# Fitting a nanobody to a WYL domain

The site on this WYL domain-containing protein from Asticcacaulis poses a mixed chemical problem. Its strands expose aromatic and small nonpolar side chains, while arginines, lysines and acidic residues lie close by, many of them on loops. A binder has to cover the greasy surface while leaving those charges either partnered or in water.

Target sequence: MAEAPQASSTRNVEHEQALCQAIIAGVQVILRYEDGKNERTFEPFAVYYTAKDRSRVSVSGVQVRDSAKPIGPSTPQAFDVAKITRITITSKKFKPDPRFTPTDRLYANGIICYAKV

Starting nanobody (VHH): QVQLVESGGGLVQAGGSLRLSCTASGRTSSLKNMAWFRQAPGKERDRVSAIELSGGSTWYHDSVKGRFTISRDNAKNTVYLQMNSLKPEDTAVYYCAANDVPFSNLEDDMEYWGQGTQVTVSS

Structure prediction before any mutation:
């Protein structure tokens, strides 16, 4: 667990670990984000340090469902892990989007865990 | 080496509509995502909407779904934000941002930023 400067930790290590478990297992998660009560079904690829602030950790992947709206197209997305308020690991398997690669410039500050394929 | 210029902000009554535009110039061929952020007085900047330029996939903050629509015109290097059914809480400075990475439209992963355009929604 990284020590936060002065005020408080901005990382949520428990959520980082849950996302990594889901990534390694290749399963969808259901998450809530910020002050929203809707549940988002998300297919995570990588938990990584952001390019601008190594004290922040994000997760990249594809959102496939939003409980508040009719099913629409899947959406590539990243979330600030510290702003995720709930994570549920499901048993629903998925294949990562073929555009995912752990060597992408997005991950230049480092990857904590990523989908192997 | 990319400049973003927003336009279309202004004052509008609640229930009204505005369309924001953001035009990219310079070395735009590497851009992958463009997004709108907003910052209301006394609040942190929030992600409003984003679009993947090659595939057209879109993202919306829950507070604007059904009211706002992002679209693109790749030939003009322009994205639009159609804002309908505006509410006073939509009052903010709206910023256009862009990056050249896949899978992220987070604020921290944006490389280029416009100067912002004010939107004020009166009751």
């Amino acid at each position: 667990m990284a020590e936060a400067p002065q005020a408080s930790s901005t990382r949520n290590v428990e959520h980082e670990q849950a996302l990594c478990q889901a990534i390694i297992a290749g399963v969808q998660v259901i998450l809530r984000y910020e002050d929203g009560k809707n549940e988002r079904t998300f297919e995570p690829f990588a938990v990584y340090y952001t390019a601008k602030d190594r004290s922040r950790v994000s997760v990249s992947g594809v959102q496939v469902r939003d409980s508040a709206k009719p099913i629409g197209p899947s959406t590539p997305q990243a979330f600030d892990v510290a702003k995720i308020t709930r994570i549920t690991i499901t048993s629903k398997k998925f294949k990562p989007d073929p555009r995912f690669t752990p060597t992408d410039r997005l991950y230049a500050n480092g990857i904590i865990c990523y989908a192997k394929v | 080496q990319v400049q973003l210029v927003e336009s279309g902000g202004g004052l509008v009554q609640a229930g009204g509509s505005l369309r924001l535009s953001c035009t990219a110039s310079g070395r735009t061929s590497s851009l992958k995502n463009m997004a709108w952020f907003r910052q209301a007085p006394g609040k942190e900047r929030d992600r409003v909407s984003a679009i993947e330029l090659s595939g057209g996939s879109t993202w919306y903050h829950d507070s604007v779904k059904g009211r706002f629509t992002i679209s693109r015109d790749n030939a003009k290097n322009t994205v639009y934000l159609q804002m309908n059914s505006l509410k006073p809480e939509d009052t903010a400075v709206y910023y256009c941002a862009a990056n050249d990475v896949p899978f992220s439209n987070l604020e921290d992963d944006m490389e280029y930023w416009g100067q912002g355009t004010q939107v004020t929604v009166s009751s």

Residues are numbered sequentially along each chain, not by an antibody scheme. Nothing here has been tested at the bench: the structures and all effects on binding come from a model. Each mutant is built on, and compared with, the best design so far, called the baseline. Mutations are always in the binder.

## CDR3 and the surface beneath it

The first mutant is S57→T/E107→Y/D109→F. In CDR2, S57 grazes target S74 and P76. In CDR3, E107 has no lasting partner, while D109 hydrogen-bonds to target Y48 and rests against target L106. The mutant underperforms in silico, and the model cannot place it reliably. Losing the hydrogen bond to Y48 is a plausible cause, though the mutations cannot be separated.

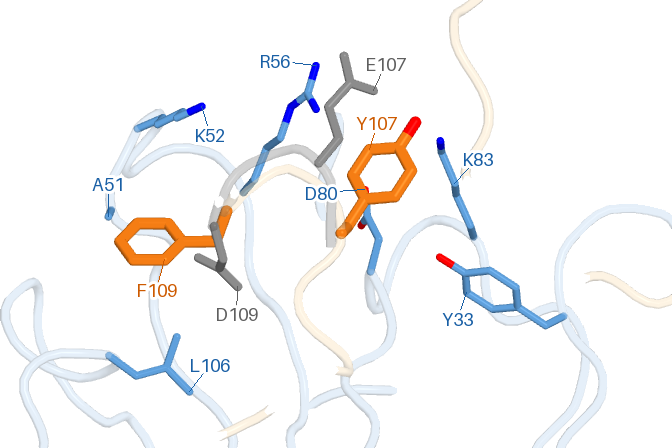
D109→F and E107→Y, laid onto the earlier design's pose near target Y33, R56, K83 and L106, with old side chains gray, new ones orange and target residues blue. In every panel, a dashed line is a polar contact in that particular model; the text follows the consensus of the predictions, so the two can differ.

D100→Q/L106→G/D108→S alters binder residues that all touch the target. D100 pairs with target R105, L106 covers target A78 and F79, and D108 lies against target T50 while pairing with R56. The combination is predicted to be deleterious, and its position is uncertain. It probably gives up too much by removing both acidic charges and a hydrophobic side chain.

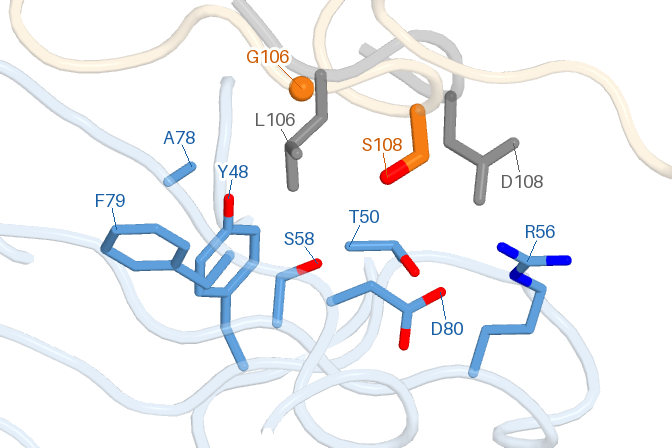
L106→G and D108→S, shown with target T50, R56, A78 and F79.

P102→L replaces a proline that sits against target D104. The modelled interaction gets much stronger, and this mutant becomes the baseline. The leucine reaches target P76 and R99, while binder E52 loses its salt bridge to R99. Nonpolar contact with the proline ring and the arginine's hydrocarbon stem seems to be worth more than that ion pair.

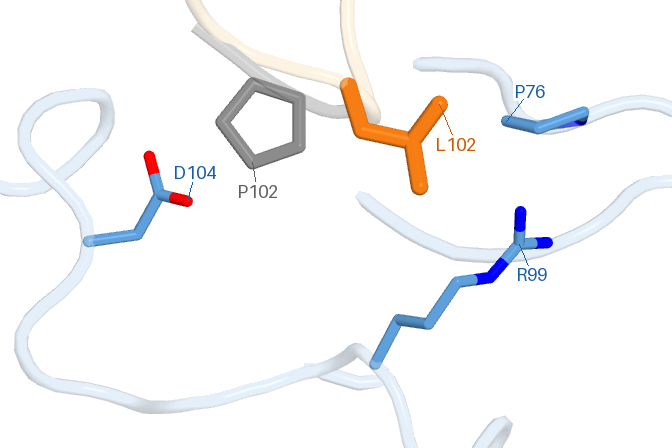
P102→L, shown with target P76, R99 and D104.

D100→E lengthens an acid that both touches target R105 and forms a salt bridge with it. The result is superior by the score and is carried forward. Glutamate makes the same kinds of contact, so the gain has no clear explanation, although the extra methylene may ease the pairing geometry.

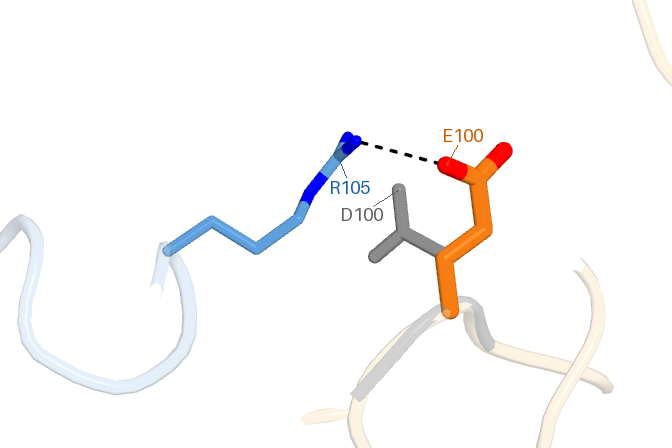
D100→E beside target R105.

F103→I changes a residue nestled among target F45, P76, D97, R99 and F100, whose backbone also hydrogen-bonds to that of target A78. By the model, the mutant is far less likely to bind, and no dependable pose emerges. Isoleucine is still hydrophobic, which suggests that this pocket needs the reach and flat face of the aromatic ring.

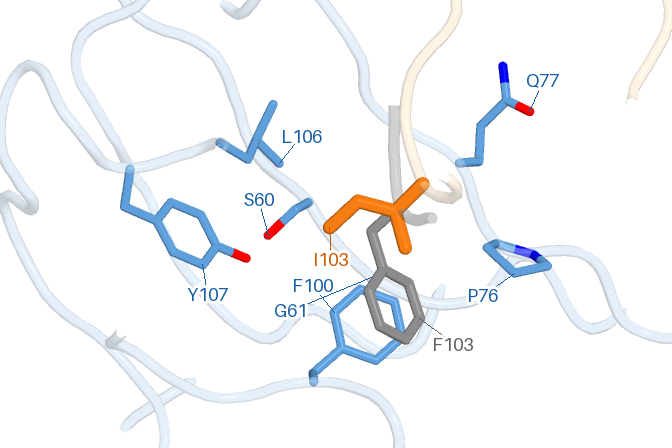
F103→I, shown with target P76, Q77, F100 and L106.

## The CDRs around target P76, R99 and R105

In M34→T/G55→R/E111→D, neither M34 in CDR1 nor G55 in CDR2 has a steady target contact, while E111 forms a salt bridge with target R105. The mutant outperforms the baseline in silico by a wide margin and replaces it. D111 keeps the bridge, T34 makes no steady contact, and R55 sits near the like charge of target R99.

Elsewhere, binder R47 gains a hydrogen bond to the backbone of target A78, binder E52 settles against target P76, and binder D46 comes near the like charge of target E34. Binder E100 loses its pairing with R105, and F103 its backbone bond to A78. The binder appears to reseat itself, but no single mutation can take the credit.

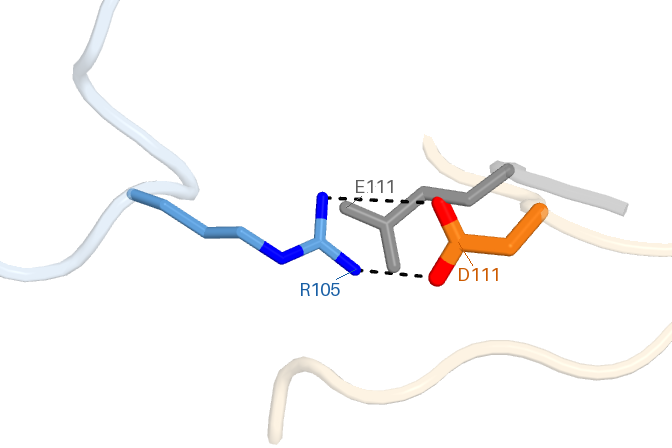
E111→D beside target R105.

S57→Y/S104→T/L106→Y enlarges each residue it changes. S57 now lies against target P73 and T75 and hydrogen-bonds to the backbone of S74. Binder S104 touches target L106, and binder L106 covers target A78 and F79. The mutant is markedly inferior by the score, with no trustworthy placement. Crowding at one or more of these close contacts is a reasonable guess.

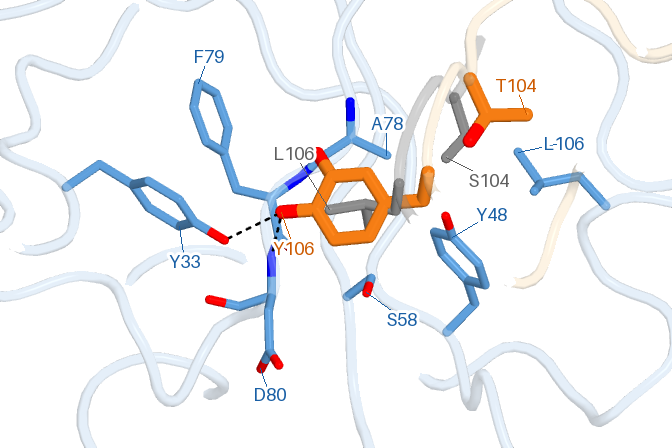
L106→Y and S104→T, shown with target Y48, A78, F79 and L106.

V101→D/L102→R/F103→M rewrites the hydrophobic stretch of CDR3. V101 leans on target R105 and L106, L102 on target P76 and R99, and F103 occupies its pocket, which now includes target V62. The modelled interaction gets far weaker, and the pose is unresolved. The new charges may be costly to bury, and methionine lacks the ring that filled the pocket.

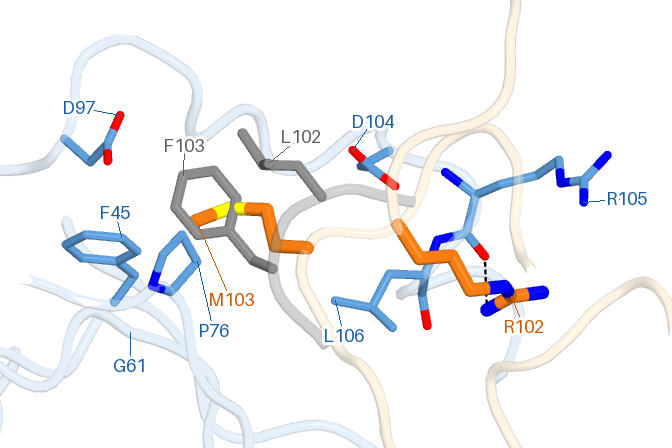
F103→M and L102→R, shown with target F45, P76, D97 and D104.

With L102→P/N105→V/L106→A, the residues at stake are L102 against target P76 and R99, N105 with its hydrogen bond to target Q77, and binder L106 over target A78 and F79. This set is predicted to be strongly deleterious, and the model settles on no binding mode. Undoing the earlier gain at 102 probably contributes, as may the lost amide and the shortened side chain at 106.

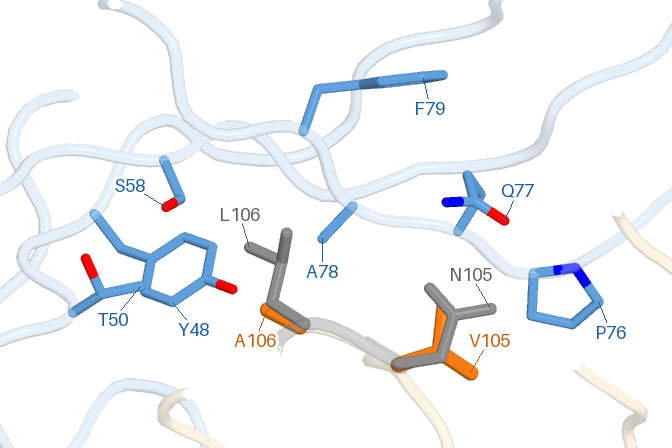
L106→A and N105→V, laid onto the earlier design's pose near target Q77, A78 and F79.

E100→D/F103→L/S104→N involves an E100 that now only brushes target R105, the pocket-filling F103, and S104 beside target L106. The mutant underperforms badly in silico and cannot be placed with confidence. Given the isoleucine result, loss of the ring at 103 is a leading suspect, but the other mutations may share the blame.

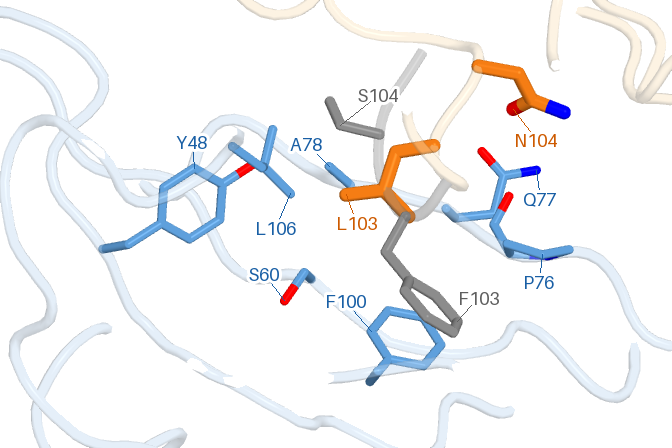
F103→L and S104→N, shown with target Y48, P76, F100 and L106.

D111→S removes the carboxylate that pairs with target R105. The model rates this mutant much less likely to bind. Serine finds no steady partner, and although binder E100 takes over the salt bridge, CDR2 loosens: E52 leaves target P76, S57 leaves target P73, and T58 loses its backbone bond to target T75. Holding R105 from position 111 may therefore help seat the whole binder.

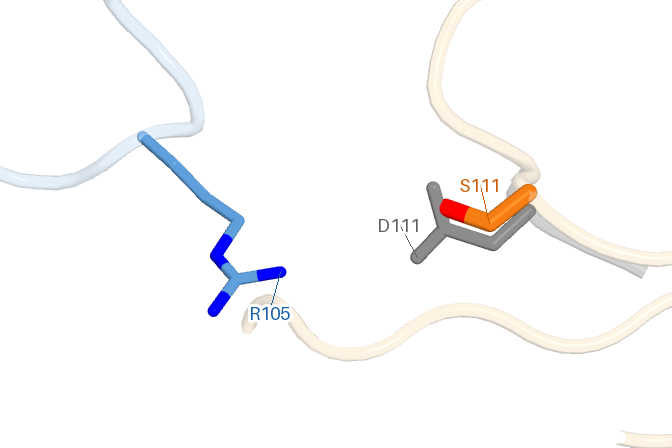
D111→S beside target R105.

R55→E reverses the binder charge that sits near target R99. The mutant is far inferior by the score. E55 does form a salt bridge with R99, and binder D108 gains contact with target T50, but binder E52 comes off target P76 and binder S57 loses both target P73 and its bond to the S74 backbone. The new ion pair may pull CDR2 out of a better position, so fixing an apparent repulsion need not help.

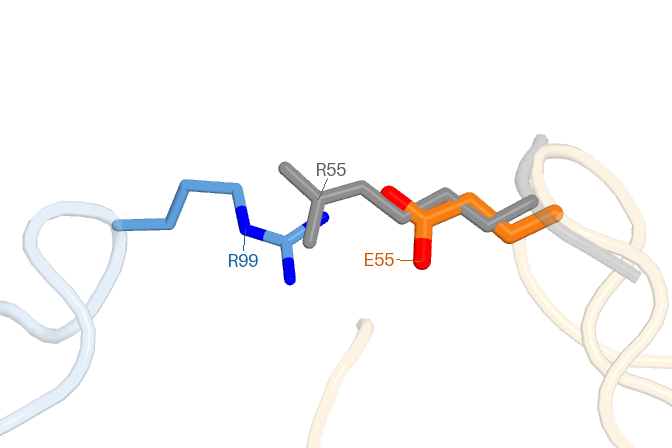
R55→E beside target R99.

L102→S puts a small polar residue in place of the leucine lying on target P76 and R99. The modelled interaction becomes much weaker. Serine only skims target D104, binder S57 loses target P73, and the salt bridge from binder E52 to R99 returns. As with proline at this position, that bridge seems a poor substitute for leucine's nonpolar contact.

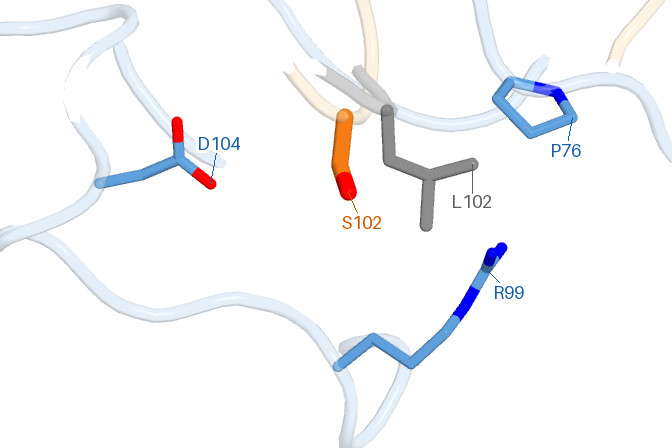
L102→S, shown with target P76, R99 and D104.

## CDR2 and CDR3 along target K69 to F79

T58→Y changes a residue that hydrogen-bonds to target T75 through its backbone. The mutation is predicted to be neutral and is not kept. Tyrosine preserves that bond and adds both a backbone bond and packing with target K69. Main-chain bonds can survive a change of side chain, and contact with a flexible lysine may be worth little.

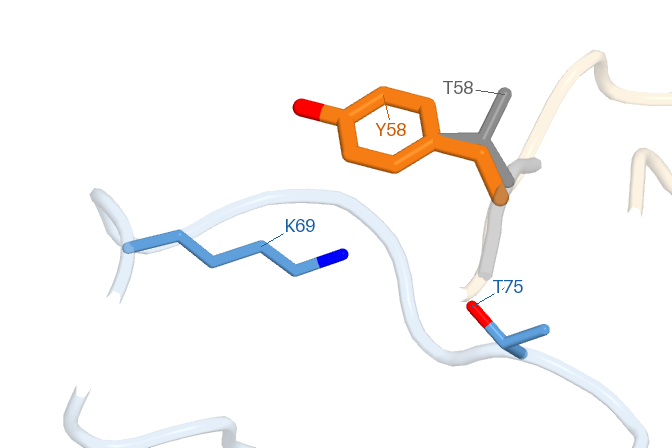
T58→Y, shown with target K69 and T75.

S104→F swaps the small serine next to target L106 for an aromatic ring. The mutant falls far below the baseline in silico, and its pose is unreliable. Despite the hydrophobic neighbour, there is probably too little room here, a reading consistent with the combinations that carried threonine or asparagine.

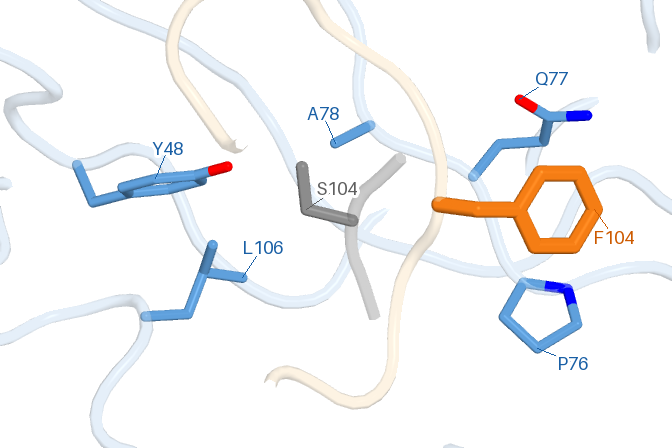
S104→F, shown with target Y48, Q77, A78 and L106.

S30→G/S57→G/L106→I starts from an S30 with no steady contact, an S57 that lies along target P73 and T75 and bonds to the S74 backbone, and binder L106 over target A78 and F79. The mutant is more likely to bind, by the model, and becomes the baseline. G30 stays out of contact, G57 only grazes its neighbours, and I106 covers the same patch as leucine.

In the framework, binder D62 gains hydrogen bonds to the backbone of target K37 and N38, and binder K65 meets target A68. A smaller residue at 57 might let this face approach more closely, though no mutation is tested separately.

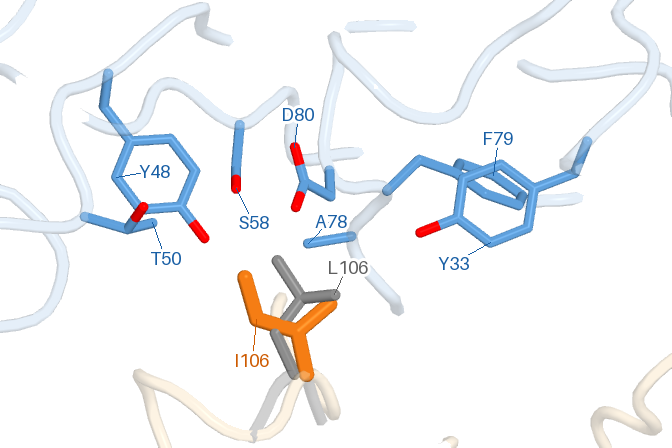
L106→I, shown with target Y48, A78 and F79.

G57→F adds a ring where glycine lightly touches target P73, S74 and T75. The change is predicted to be highly deleterious. Phenylalanine does lie against these residues, but binder E52 loses target P76 and binder T58 loses its hydrogen bonds to target K69. The ring probably acts as a wedge, which would also fit the earlier mutant with tyrosine here.

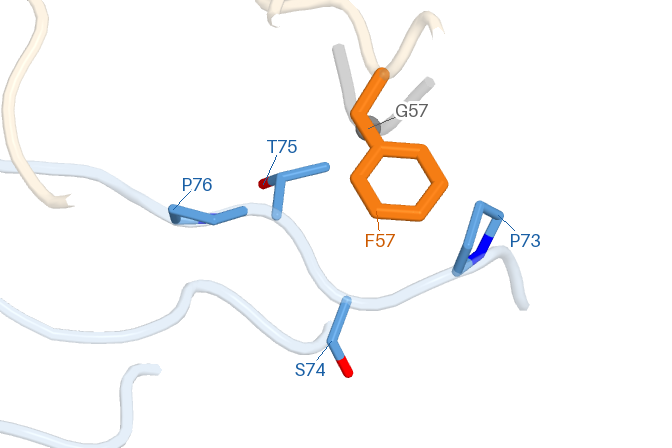
G57→F, shown with target P73, S74, T75 and P76.

W59→I/V101→P/I106→V exchanges nonpolar residues for others. W59 spans target Y33, R40, Q77 and F79, V101 rests on target R105 and L106, and I106 covers target A78 and F79. The mutant is about level with the baseline by the score and is not adopted. P101 and V106 keep the same partners, while I59 touches only target T75 and Q77. Binder N105 gains a bond to the target A78 backbone, and binder D62 loses its bond to the target K37 backbone. These positions may be tolerant, or gains and losses may cancel.

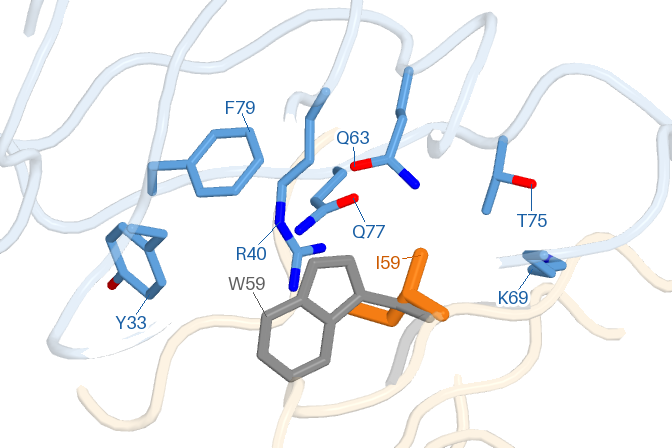
W59→I, shown with target Y33, R40, T75, Q77 and F79.

## What the target wants

The best design carries S30→G/M34→T/G55→R/S57→G/D100→E/P102→L/L106→I/E111→D. It is far superior to the start by the score, and the model is confident of its interface.

Final sequence: QVQLVESGGGLVQAGGSLRLSCTASGRTSGLKNTAWFRQAPGKERDRVSAIELSRGGTWYHDSVKGRFTISRDNAKNTVYLQMNSLKPEDTAVYYCAANEVLFSNIEDDMDYWGQGTQVTVSS

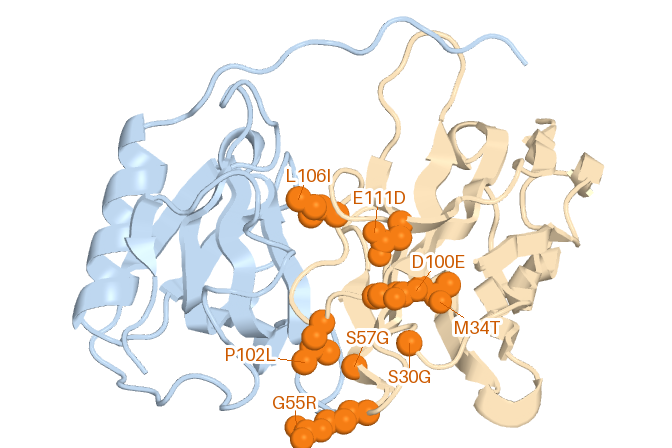
The whole final complex, with the target pale blue, the binder pale orange and side chains that differ from the start as orange spheres.

The predictions favor a hydrophobic core in CDR3: phenylalanine at 103 in the pocket lined by target F45, V62, P76 and F100, and leucine at 102 against target P76 and R99. Binder positions 101 and 106 appear to suit medium-sized nonpolar residues, covering target L106 and the A78/F79 patch respectively. Position 104 is best kept small, and its serine hydrogen-bonds to target Y48 in the final model.

Around that core, they favor an acid at 111 to hold target R105. Binder D108 with target R56, D109 with target Y48, and framework D62 with target R40 also carry the modelled interface, although none is tested alone. CDR2 does best with a small residue at 57 and with arginine rather than glutamate at 55, while 58 accepts tyrosine and 59 can take isoleucine in combination.

The changes to avoid, by the model, are bulk at 57 or 104, loss of the ring at 103, serine or proline at 102, and removal of the charge at 111. A salt bridge to target R99 is not worth pursuing if it costs the nonpolar contacts around target P76.